# Mutational analysis of a nanobody designed against ribosomal protein bL33m

The target is large ribosomal subunit protein bL33m from Neoptera.

Target sequence: MFLTNVLLKKAKSKMIMVLMESVVSGHQCMKIRERLADKLEFIRFDPYIQQDSLYKERKKIRSIKSS

Starting nanobody (VHH), numbered sequentially along the chain: QVQLVESGGGLVQAGGSLRLSCAASGRTSSIEVMGWFRQAPGKEREIVGAIRWDSGFTYYADSVRGRVTISRDYAQNTVYLQMNSLKPEDTAVYYCAASERPGEFPVGLPEFYDYWGQGTQVTVSS

Computed backbone of the complex, before any changes:
Amino acid sequence: MFLTNVLLKKAKSKMIMVLMESVVSGHQCMKIRERLADKLEFIRFDPYIQQDSLYKERKKIRSIKSS
Amino acid sequence: QVQLVESGGGLVQAGGSLRLSCAASGRTSSIEVMGWFRQAPGKEREIVGAIRWDSGFTYYADSVRGRVTISRDYAQNTVYLQMNSLKPEDTAVYYCAASERPGEFPVGLPEFYDYWGQGTQVTVSS
């Protein structure tokens, strides 16, 4: 394994699948993000309460191939 | 085109309160989310909180949760940031930002905001 190749690919990170969870209802969904990116927080419609809610990242599910 | 102008910054003692305003003008009907960010010297710009324009849903960063409130004046196209129990670490330039992106919104990511104000300085003395 060449260290130079690892350094040249340093800016390209692998993708991971993460579990997102509503802070209100516990409704879960999955998102894909770059492994080295900051943890996700987003606003989306929460079907359990029928209104917008904040979703926070709860855990990493698996690593996946970067596309 | 949307223009954002912040006001209300200034010097305040620790434990004090301050209310920032962000007036939007231009094509304001396209705004889906408005947010407040701050940048302290030598640090990266970070989210303080945001509001979904239509629903009124509010988000607050953990570092300020319980101490800030975001509200809107629909008629004036203005968003307010009420800050209470201010600490010296709240010292920063505060920026108003707006996004036209509908649907799911990654609220803490500055690259998802289309318009930015010039900023207003808030200084909290000990």

All structures and mutational effects described here are computational predictions, not experimental measurements.

## Round 1: Phe105Leu and Val107Asn

Phe105Leu and Val107Asn are introduced into CDR3 of the starting nanobody, which has no reliable pose from which to read contacts. Predicted binding goes down. The variant cannot be placed reliably either, so no contact explains the result, and the smaller side chain at 105 cannot be separated from the polar one at 107. The starting design remains the current lead.

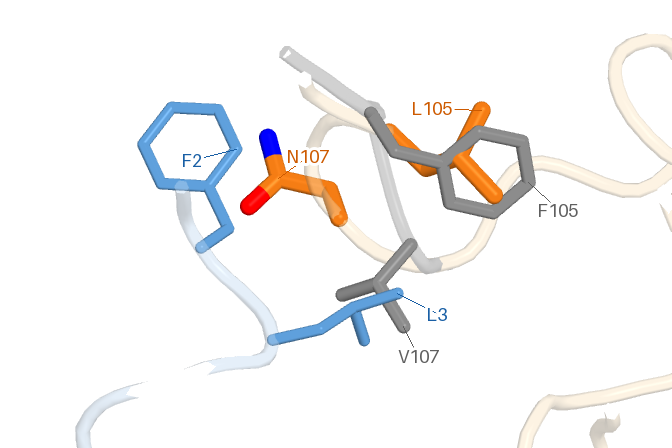
Phe105Leu and Val107Asn near target Phe2 and Leu3, with the old binder overlaid on the new pose, old side chains in gray, new ones in orange and target residues in blue. Here and below, any dashes link polar atoms that lie close in one sampled model; the text follows the consensus of the predictions, so the two can differ.

## Round 2: Phe105Arg

Phe105Arg replaces the same aromatic residue, whose partners are unknown, with a long, positively charged one. If it is introduced, binding is expected to be impaired. The pose is again uncertain and offers no structural explanation, and the mutation is dropped.

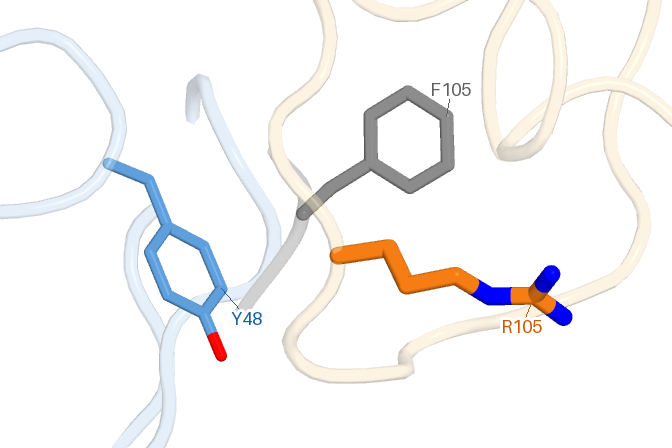
Phe105Arg near target Tyr48, with the old binder overlaid on the new pose.

## Round 3: Glu104Asp

Glu104Asp shortens an acidic CDR3 side chain, also without defined contacts, by one methylene group. The variant's predicted grip on the target is tighter than before.

A well-defined complex now emerges, in which binder Asp104 forms salt bridges with target Lys31 and Arg44 and rests against both residues and Phe42. Since the charge is unchanged, the gain probably comes from geometry: the shorter, less flexible side chain may hold its carboxylate at a better distance from the basic groups. This variant becomes the current lead.

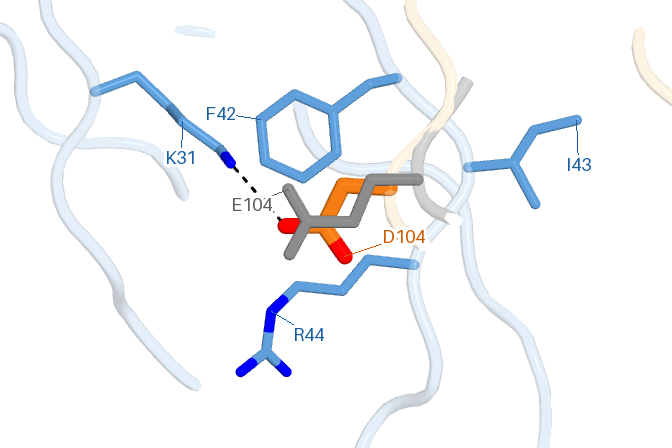
Glu104Asp with target Lys31, Phe42, Ile43 and Arg44.

## Round 4: Arg52Tyr

Arg52Tyr alters a CDR2 arginine that forms a salt bridge with target Asp52 and a hydrogen bond to the backbone of target Ile43. When it is modeled, the complex is strongly destabilized. No dependable pose remains, plausibly because a neutral, rigid tyrosine cannot replace the ion pair. The binder keeps Arg52.

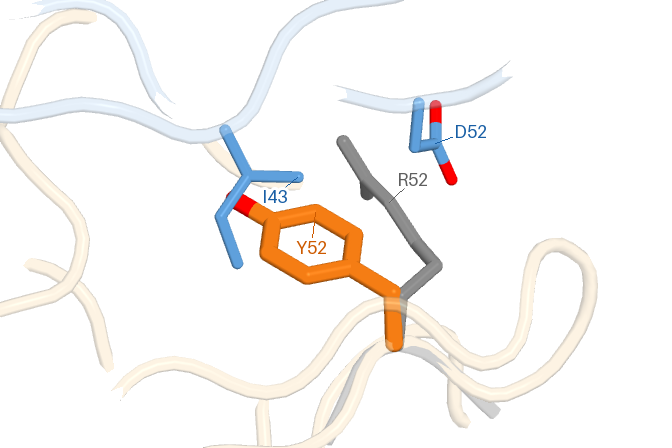
Arg52Tyr overlaid on the earlier design's pose, with target Ile43 and Asp52.

## Round 5: Pro106Tyr

Pro106Tyr places a large aromatic residue in CDR3, where proline only grazes target Glu41 and Phe42. Computed binding falls, and the variant has no settled orientation on the target. Replacing proline changes backbone freedom as well as bulk, which this version of the loop, with Phe105 adjacent, may accommodate poorly. The current lead is unchanged.

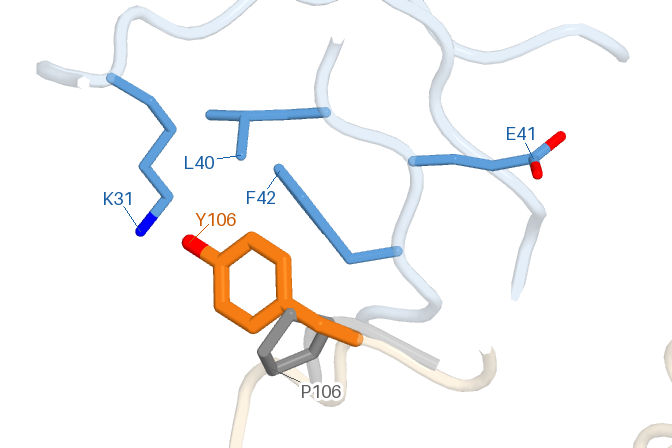
Pro106Tyr with target Lys31, Leu40, Glu41 and Phe42.

## Round 6: Tyr59Asp and Gly103Ala

Tyr59Asp in CDR2 is paired with Gly103Ala in CDR3. Binder Tyr59 hydrogen-bonds to target Glu41 and lies against Leu54, while Gly103 only brushes target Ile43. If both mutations are introduced, the predicted verdict is severe impairment.

New contacts cannot be assigned. Aspartate would remove the ring and bring a negative charge near target Glu41, and alanine could restrict the loop, but this round does not separate the effects. Neither mutation is kept.

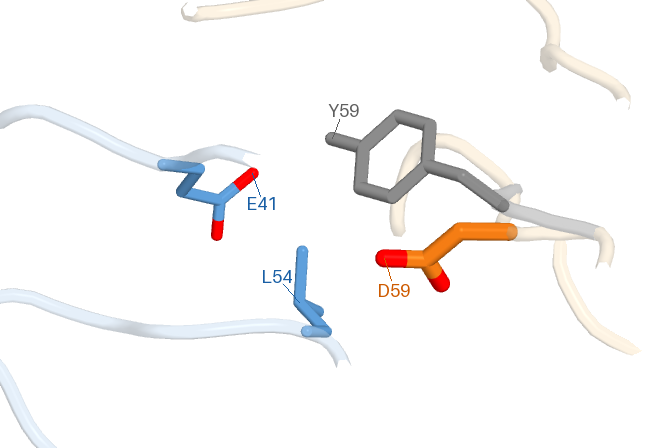
Tyr59Asp overlaid on the earlier design's pose, with target Glu41 and Leu54.

## Round 7: Asp104Val

Asp104Val removes the binder carboxylate that pairs with target Lys31 and Arg44 beside Phe42. The modeled grip is far looser than before, and the pose becomes uncertain. Valine is close to aspartate in size but cannot form salt bridges, which suggests that compactness alone is insufficient here. Asp104 is retained.

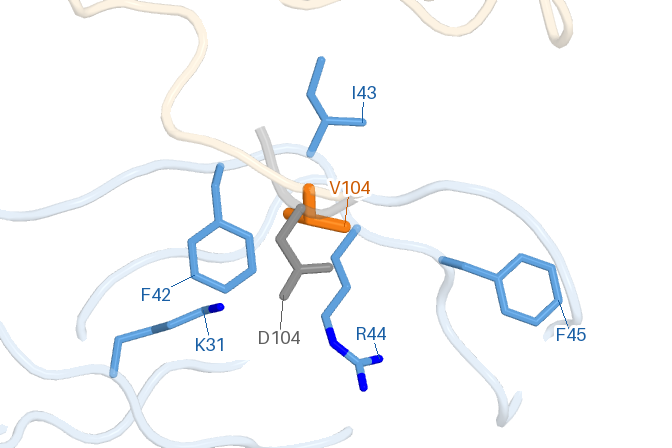
Asp104Val overlaid on the earlier design's pose, with target Lys31, Phe42, Ile43, Arg44 and Phe45.

## Round 8: Phe57Leu

Phe57Leu changes a CDR2 residue whose ring lies across target Ile43, Asp52, Ser53 and Leu54. In the model, the complex is greatly destabilized and loses its defined arrangement. Leucine is hydrophobic too, but probably lacks the broad, flat face needed to cover this patch of strand residues. The mutation is discarded.

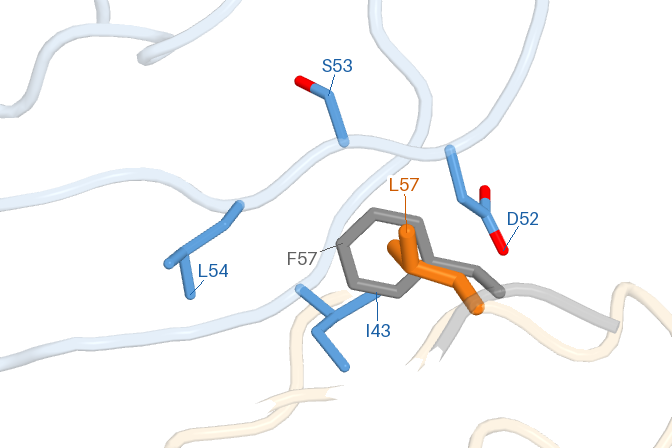
Phe57Leu with target Ile43, Asp52, Ser53 and Leu54.

## Round 9: Tyr59Phe and Gly103Leu

Tyr59Phe removes the hydroxyl that bonds to target Glu41 but preserves the ring that meets Leu54. It comes with Gly103Leu, which adds bulk at a marginal contact with target Ile43. Predicted binding drops sharply.

The variant has no trustworthy pose. The missing hydrogen bond, crowding or strain at the former glycine, or both could be responsible. The current lead stands.

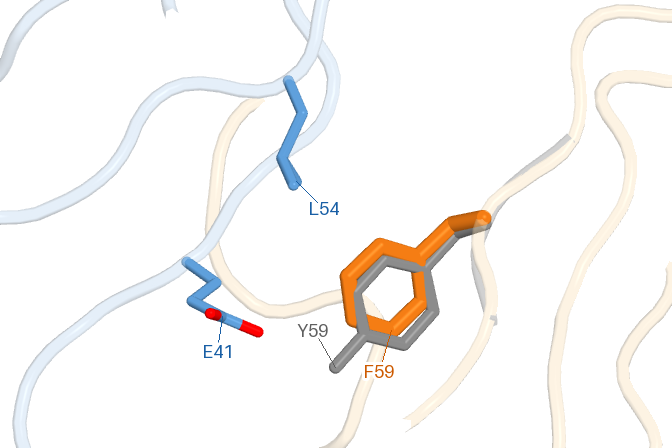
Tyr59Phe overlaid on the earlier design's pose, with target Glu41 and Leu54.

## Round 10: Asp54Ser and Phe105Val

Asp54Ser affects a CDR2 residue with no persistent target contact, and Phe105Val affects one whose backbone hydrogen-bonds to the backbone of target Ile43. If the two are introduced together, binding is expected to improve.

Binder Val105 keeps the backbone bond and also packs against target Ile43, although binder Arg52 loses its own bond to that residue's backbone. A β-branched side chain favors an extended conformation and may suit pairing with a target strand. An indirect contribution from Ser54 cannot be excluded, and both mutations enter the current lead.

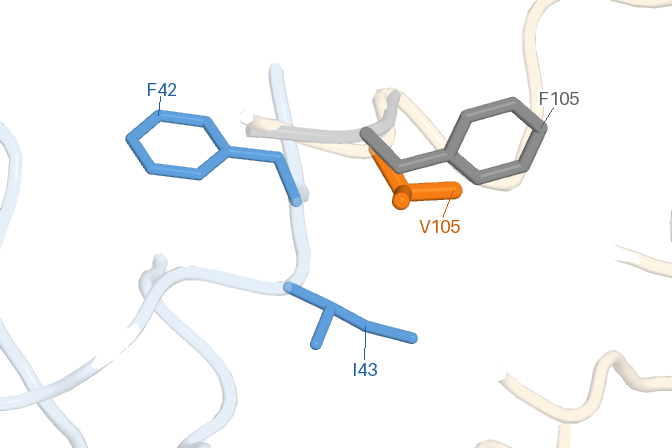
Phe105Val with target Phe42 and Ile43.

## Round 11: Tyr59Asp

Tyr59Asp is now made alone. In the current lead, the tyrosine hydrogen-bonds to target Glu41 and rests on both Glu41 and Leu54. The variant's computed hold on the target is much weaker, and its placement is unresolved.

This mutation is therefore damaging in the model without any change at binder position 103. Lost ring packing, a lost hydrogen bond and repulsion from target Glu41 are the likely causes. Tyr59 stays.

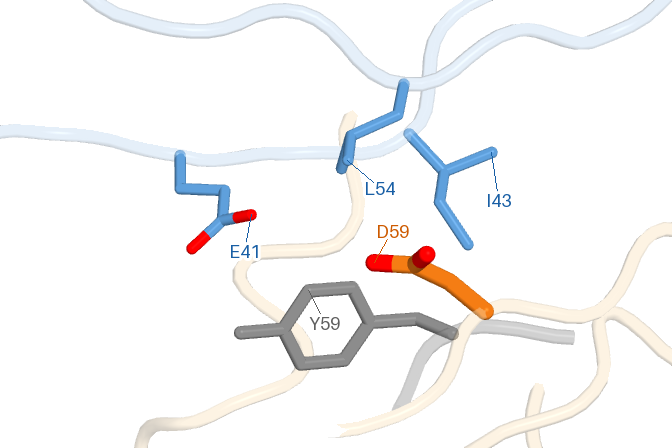
Tyr59Asp with target Glu41, Ile43 and Leu54.

## Round 12: Arg52Lys and Asp104Ser

Arg52Lys and Asp104Ser alter the binder's salt-bridging residues, the first paired with target Asp52 and the second with target Lys31 and Arg44. When they are modeled, the complex is destabilized.

No reliable contacts can be read. Lysine preserves the positive charge but lacks arginine's planar guanidinium group, while serine gives up the negative charge altogether. Either could account for the decline, and neither is carried forward.

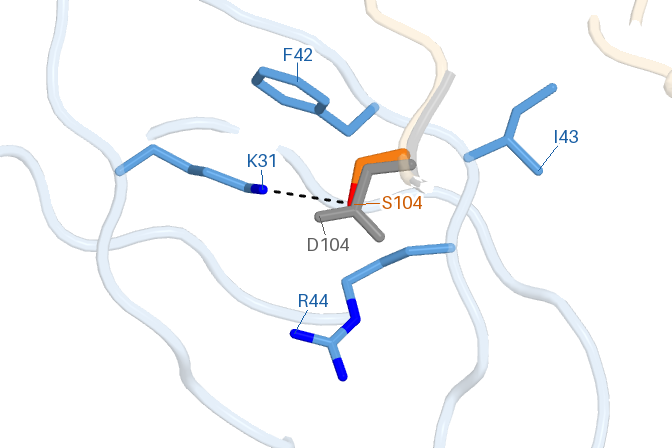
Asp104Ser with target Lys31, Phe42, Ile43 and Arg44.

## Round 13: Arg52His and Leu109Phe

Arg52His replaces the partner of target Asp52, and Leu109Phe enlarges a CDR3 residue that scarcely reaches target Leu40. Predicted binding goes down steeply, leaving no clear pose.

Histidine is shorter than arginine and mostly neutral, so loss of the salt bridge is a reasonable explanation, consistent with round 4. The effect of Phe109 alone is unknown. Both mutations are dropped.

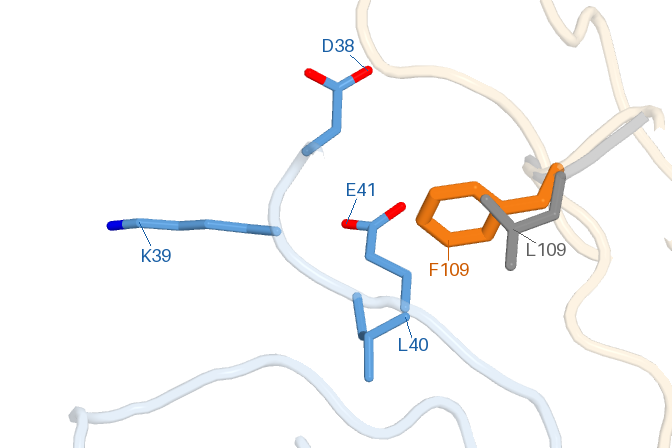
Leu109Phe overlaid on the earlier design's pose, with target Asp38, Lys39, Leu40 and Glu41.

## Round 14: Phe57Leu

Phe57Leu recurs, now in a binder carrying Ser54 and Val105, where the ring still covers target Ile43, Asp52, Ser53 and Leu54. If leucine is introduced here, the prediction is again severe impairment, with no stable placement. Agreement across the two backgrounds supports the inference that this site needs the size or shape of the ring. Phe57 is retained.

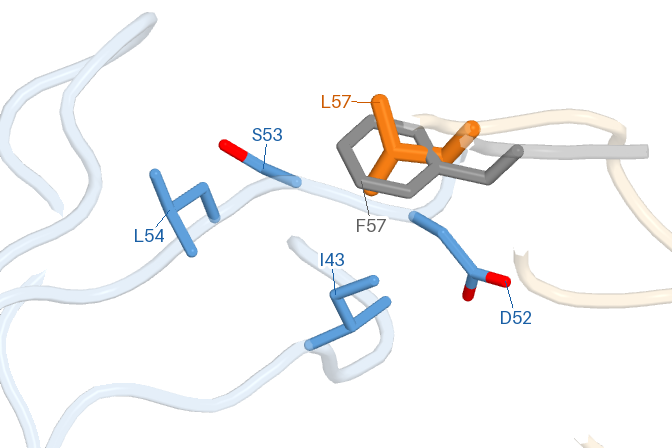
Phe57Leu beside target Ile43, Asp52, Ser53 and Leu54.

## Round 15: Val105Ile and Pro106Tyr

Val105Ile and Pro106Tyr change neighboring CDR3 residues. Valine packs against target Ile43 and shares a backbone hydrogen bond with it, while proline makes only glancing contact with target Glu41 and Phe42. The variant's predicted grip is far tighter than before.

Binder Ile105 keeps the backbone bond but not the packing, and Tyr106 hydrogen-bonds to target Lys31 and lies against Phe42. Elsewhere, binder Arg52 gains packing with target Asp52, and binder Phe57 loses its contact with target Leu54.

The tyrosine contacts offer a plausible source of the gain, yet Pro106Tyr alone is unfavorable in round 5. Its value appears to depend on context, perhaps because isoleucine at 105 positions the loop better than phenylalanine does, although the backgrounds also differ at binder position 54. Neither mutation can be credited alone, and the pair joins the current lead.

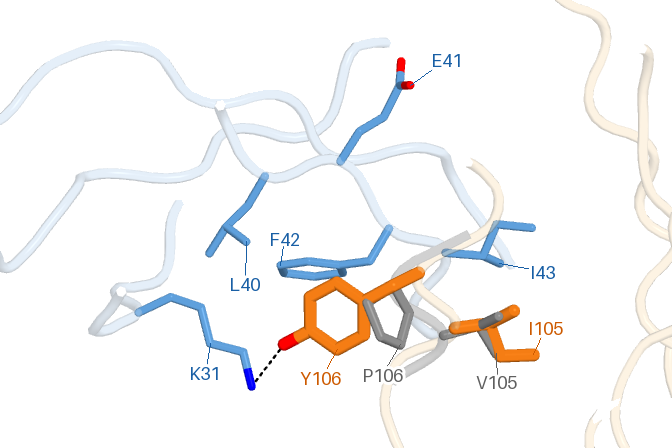
Val105Ile and Pro106Tyr with target Lys31, Leu40, Glu41, Phe42 and Ile43.

## Round 16: Phe57Leu and Tyr59Ile

Phe57Leu and Tyr59Ile replace two CDR2 rings with aliphatic side chains. Phe57 contacts target Ile43, Asp52 and Ser53, while Tyr59 hydrogen-bonds to target Glu41 and packs against it and Leu54. When the pair is modeled, the complex is strongly destabilized.

The binder can no longer be positioned with confidence. Loss of aromatic surface and of the tyrosine hydroxyl is the likely cause, in line with earlier rounds at these positions. The current lead is unchanged.

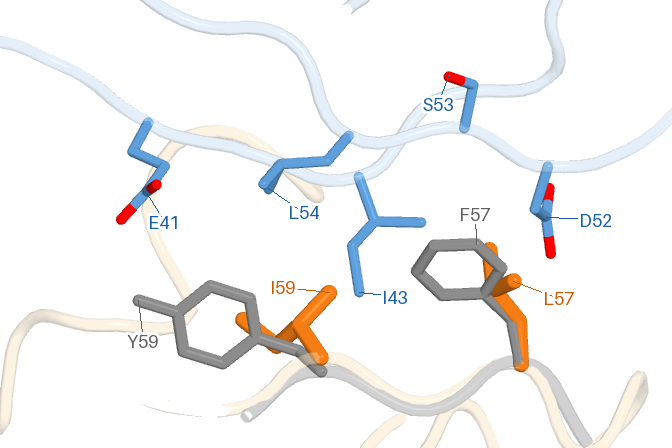
Phe57Leu and Tyr59Ile overlaid on the earlier design's pose, with target Glu41, Ile43, Asp52, Ser53 and Leu54.

## Round 17: Val33Ala

Val33Ala trims a CDR1 residue that has no consistent contact with the target. Predicted binding goes up.

Alanine makes no lasting contact either, but binder Ile105 now packs against target Ile43. Direct contacts at position 33 do not explain the gain, though the smaller side chain may give CDR3 room to settle. The mutation is carried forward.

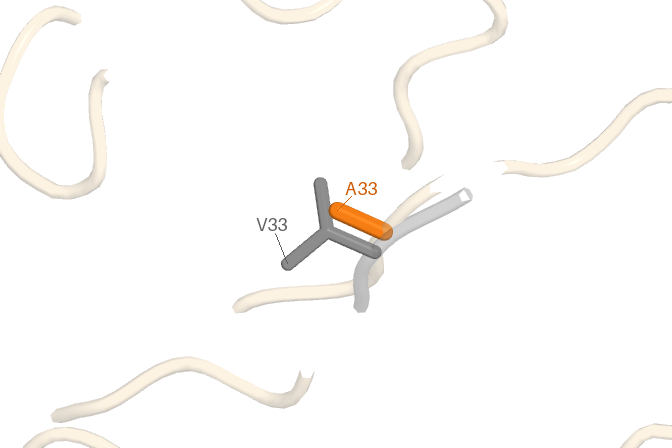
Val33Ala, with no target residue close enough to be drawn.

## Round 18: Phe57His and Val107Asp

Phe57His alters the ring that meets target Ile43, Asp52 and Ser53, and Val107Asp alters a CDR3 residue that also rests on Ile43. If both are introduced, binding is expected to be severely impaired.

No credible pose is obtained. Both mutations bring polarity to the surroundings of hydrophobic target Ile43, where burying a carboxylate would probably be costly, but their separate effects are unresolved. Neither is kept.

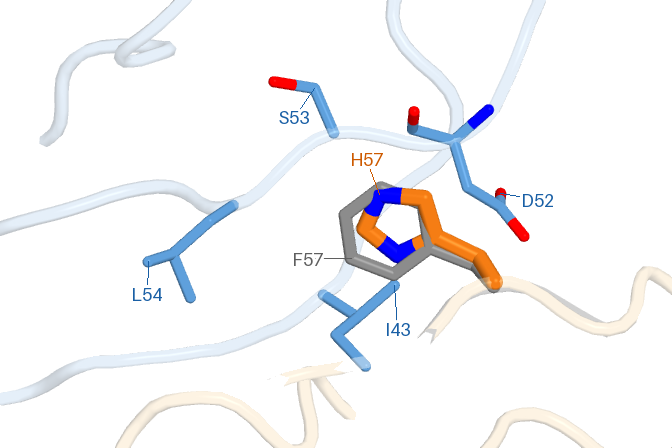
Phe57His overlaid on the earlier design's pose, with target Ile43, Asp52, Ser53 and Leu54.

## Final design and preferences of the target

The best design overall is the lead from round 17, carrying Val33Ala, Asp54Ser, Glu104Asp, Phe105Ile and Pro106Tyr. Its predicted binding is far better than that of the starting nanobody, and its interface is modeled with confidence.

Final sequence: QVQLVESGGGLVQAGGSLRLSCAASGRTSSIEAMGWFRQAPGKEREIVGAIRWSSGFTYYADSVRGRVTISRDYAQNTVYLQMNSLKPEDTAVYYCAASERPGDIYVGLPEFYDYWGQGTQVTVSS

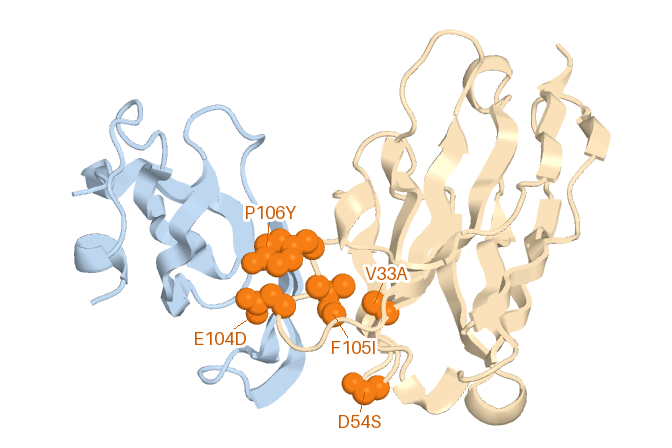
The final complex, with the target in pale blue, the binder in pale orange and side chains that differ from the start as orange spheres.

The predictions favor a binder that uses CDR2 and CDR3 to cover the target's strands around Ile43 and to match the charges on either side. In CDR3, they favor a short acidic residue, Asp104, against target Lys31 and Arg44. Next comes β-branched Ile105, which pairs with the backbone of target Ile43 and packs against that residue. In this setting, Tyr106 bonds to target Lys31 and rests on Leu40 and Phe42, while nonpolar Val107 adds to the cover over target Ile43.

In CDR2, the favored arrangement has binder Arg52 forming a salt bridge with target Asp52, which also accepts a hydrogen bond from binder Ser55, a position never varied. Phe57 supplies a flat aromatic face over target Ile43, Asp52 and Ser53. Tyr59 provides a hydroxyl for target Glu41 and a ring for Glu41 and Leu54. Outside the direct contacts, alanine is preferred to valine at binder position 33.

Single mutations argue against exchanging the charged binder residues at 52 and 104 for neutral, hydrophobic ones, replacing the ring at 57 with leucine, or placing an acid at 59. Arginine at 105 is also disfavored in the starting background. The evidence against enlarging Gly103 or Leu109, or making Val107 polar, is weaker because it comes only from paired mutations. Finally, the predictions favor choosing binder positions 105 and 106 together, since Tyr106 fares poorly in a design with Phe105 and well in one with Ile105.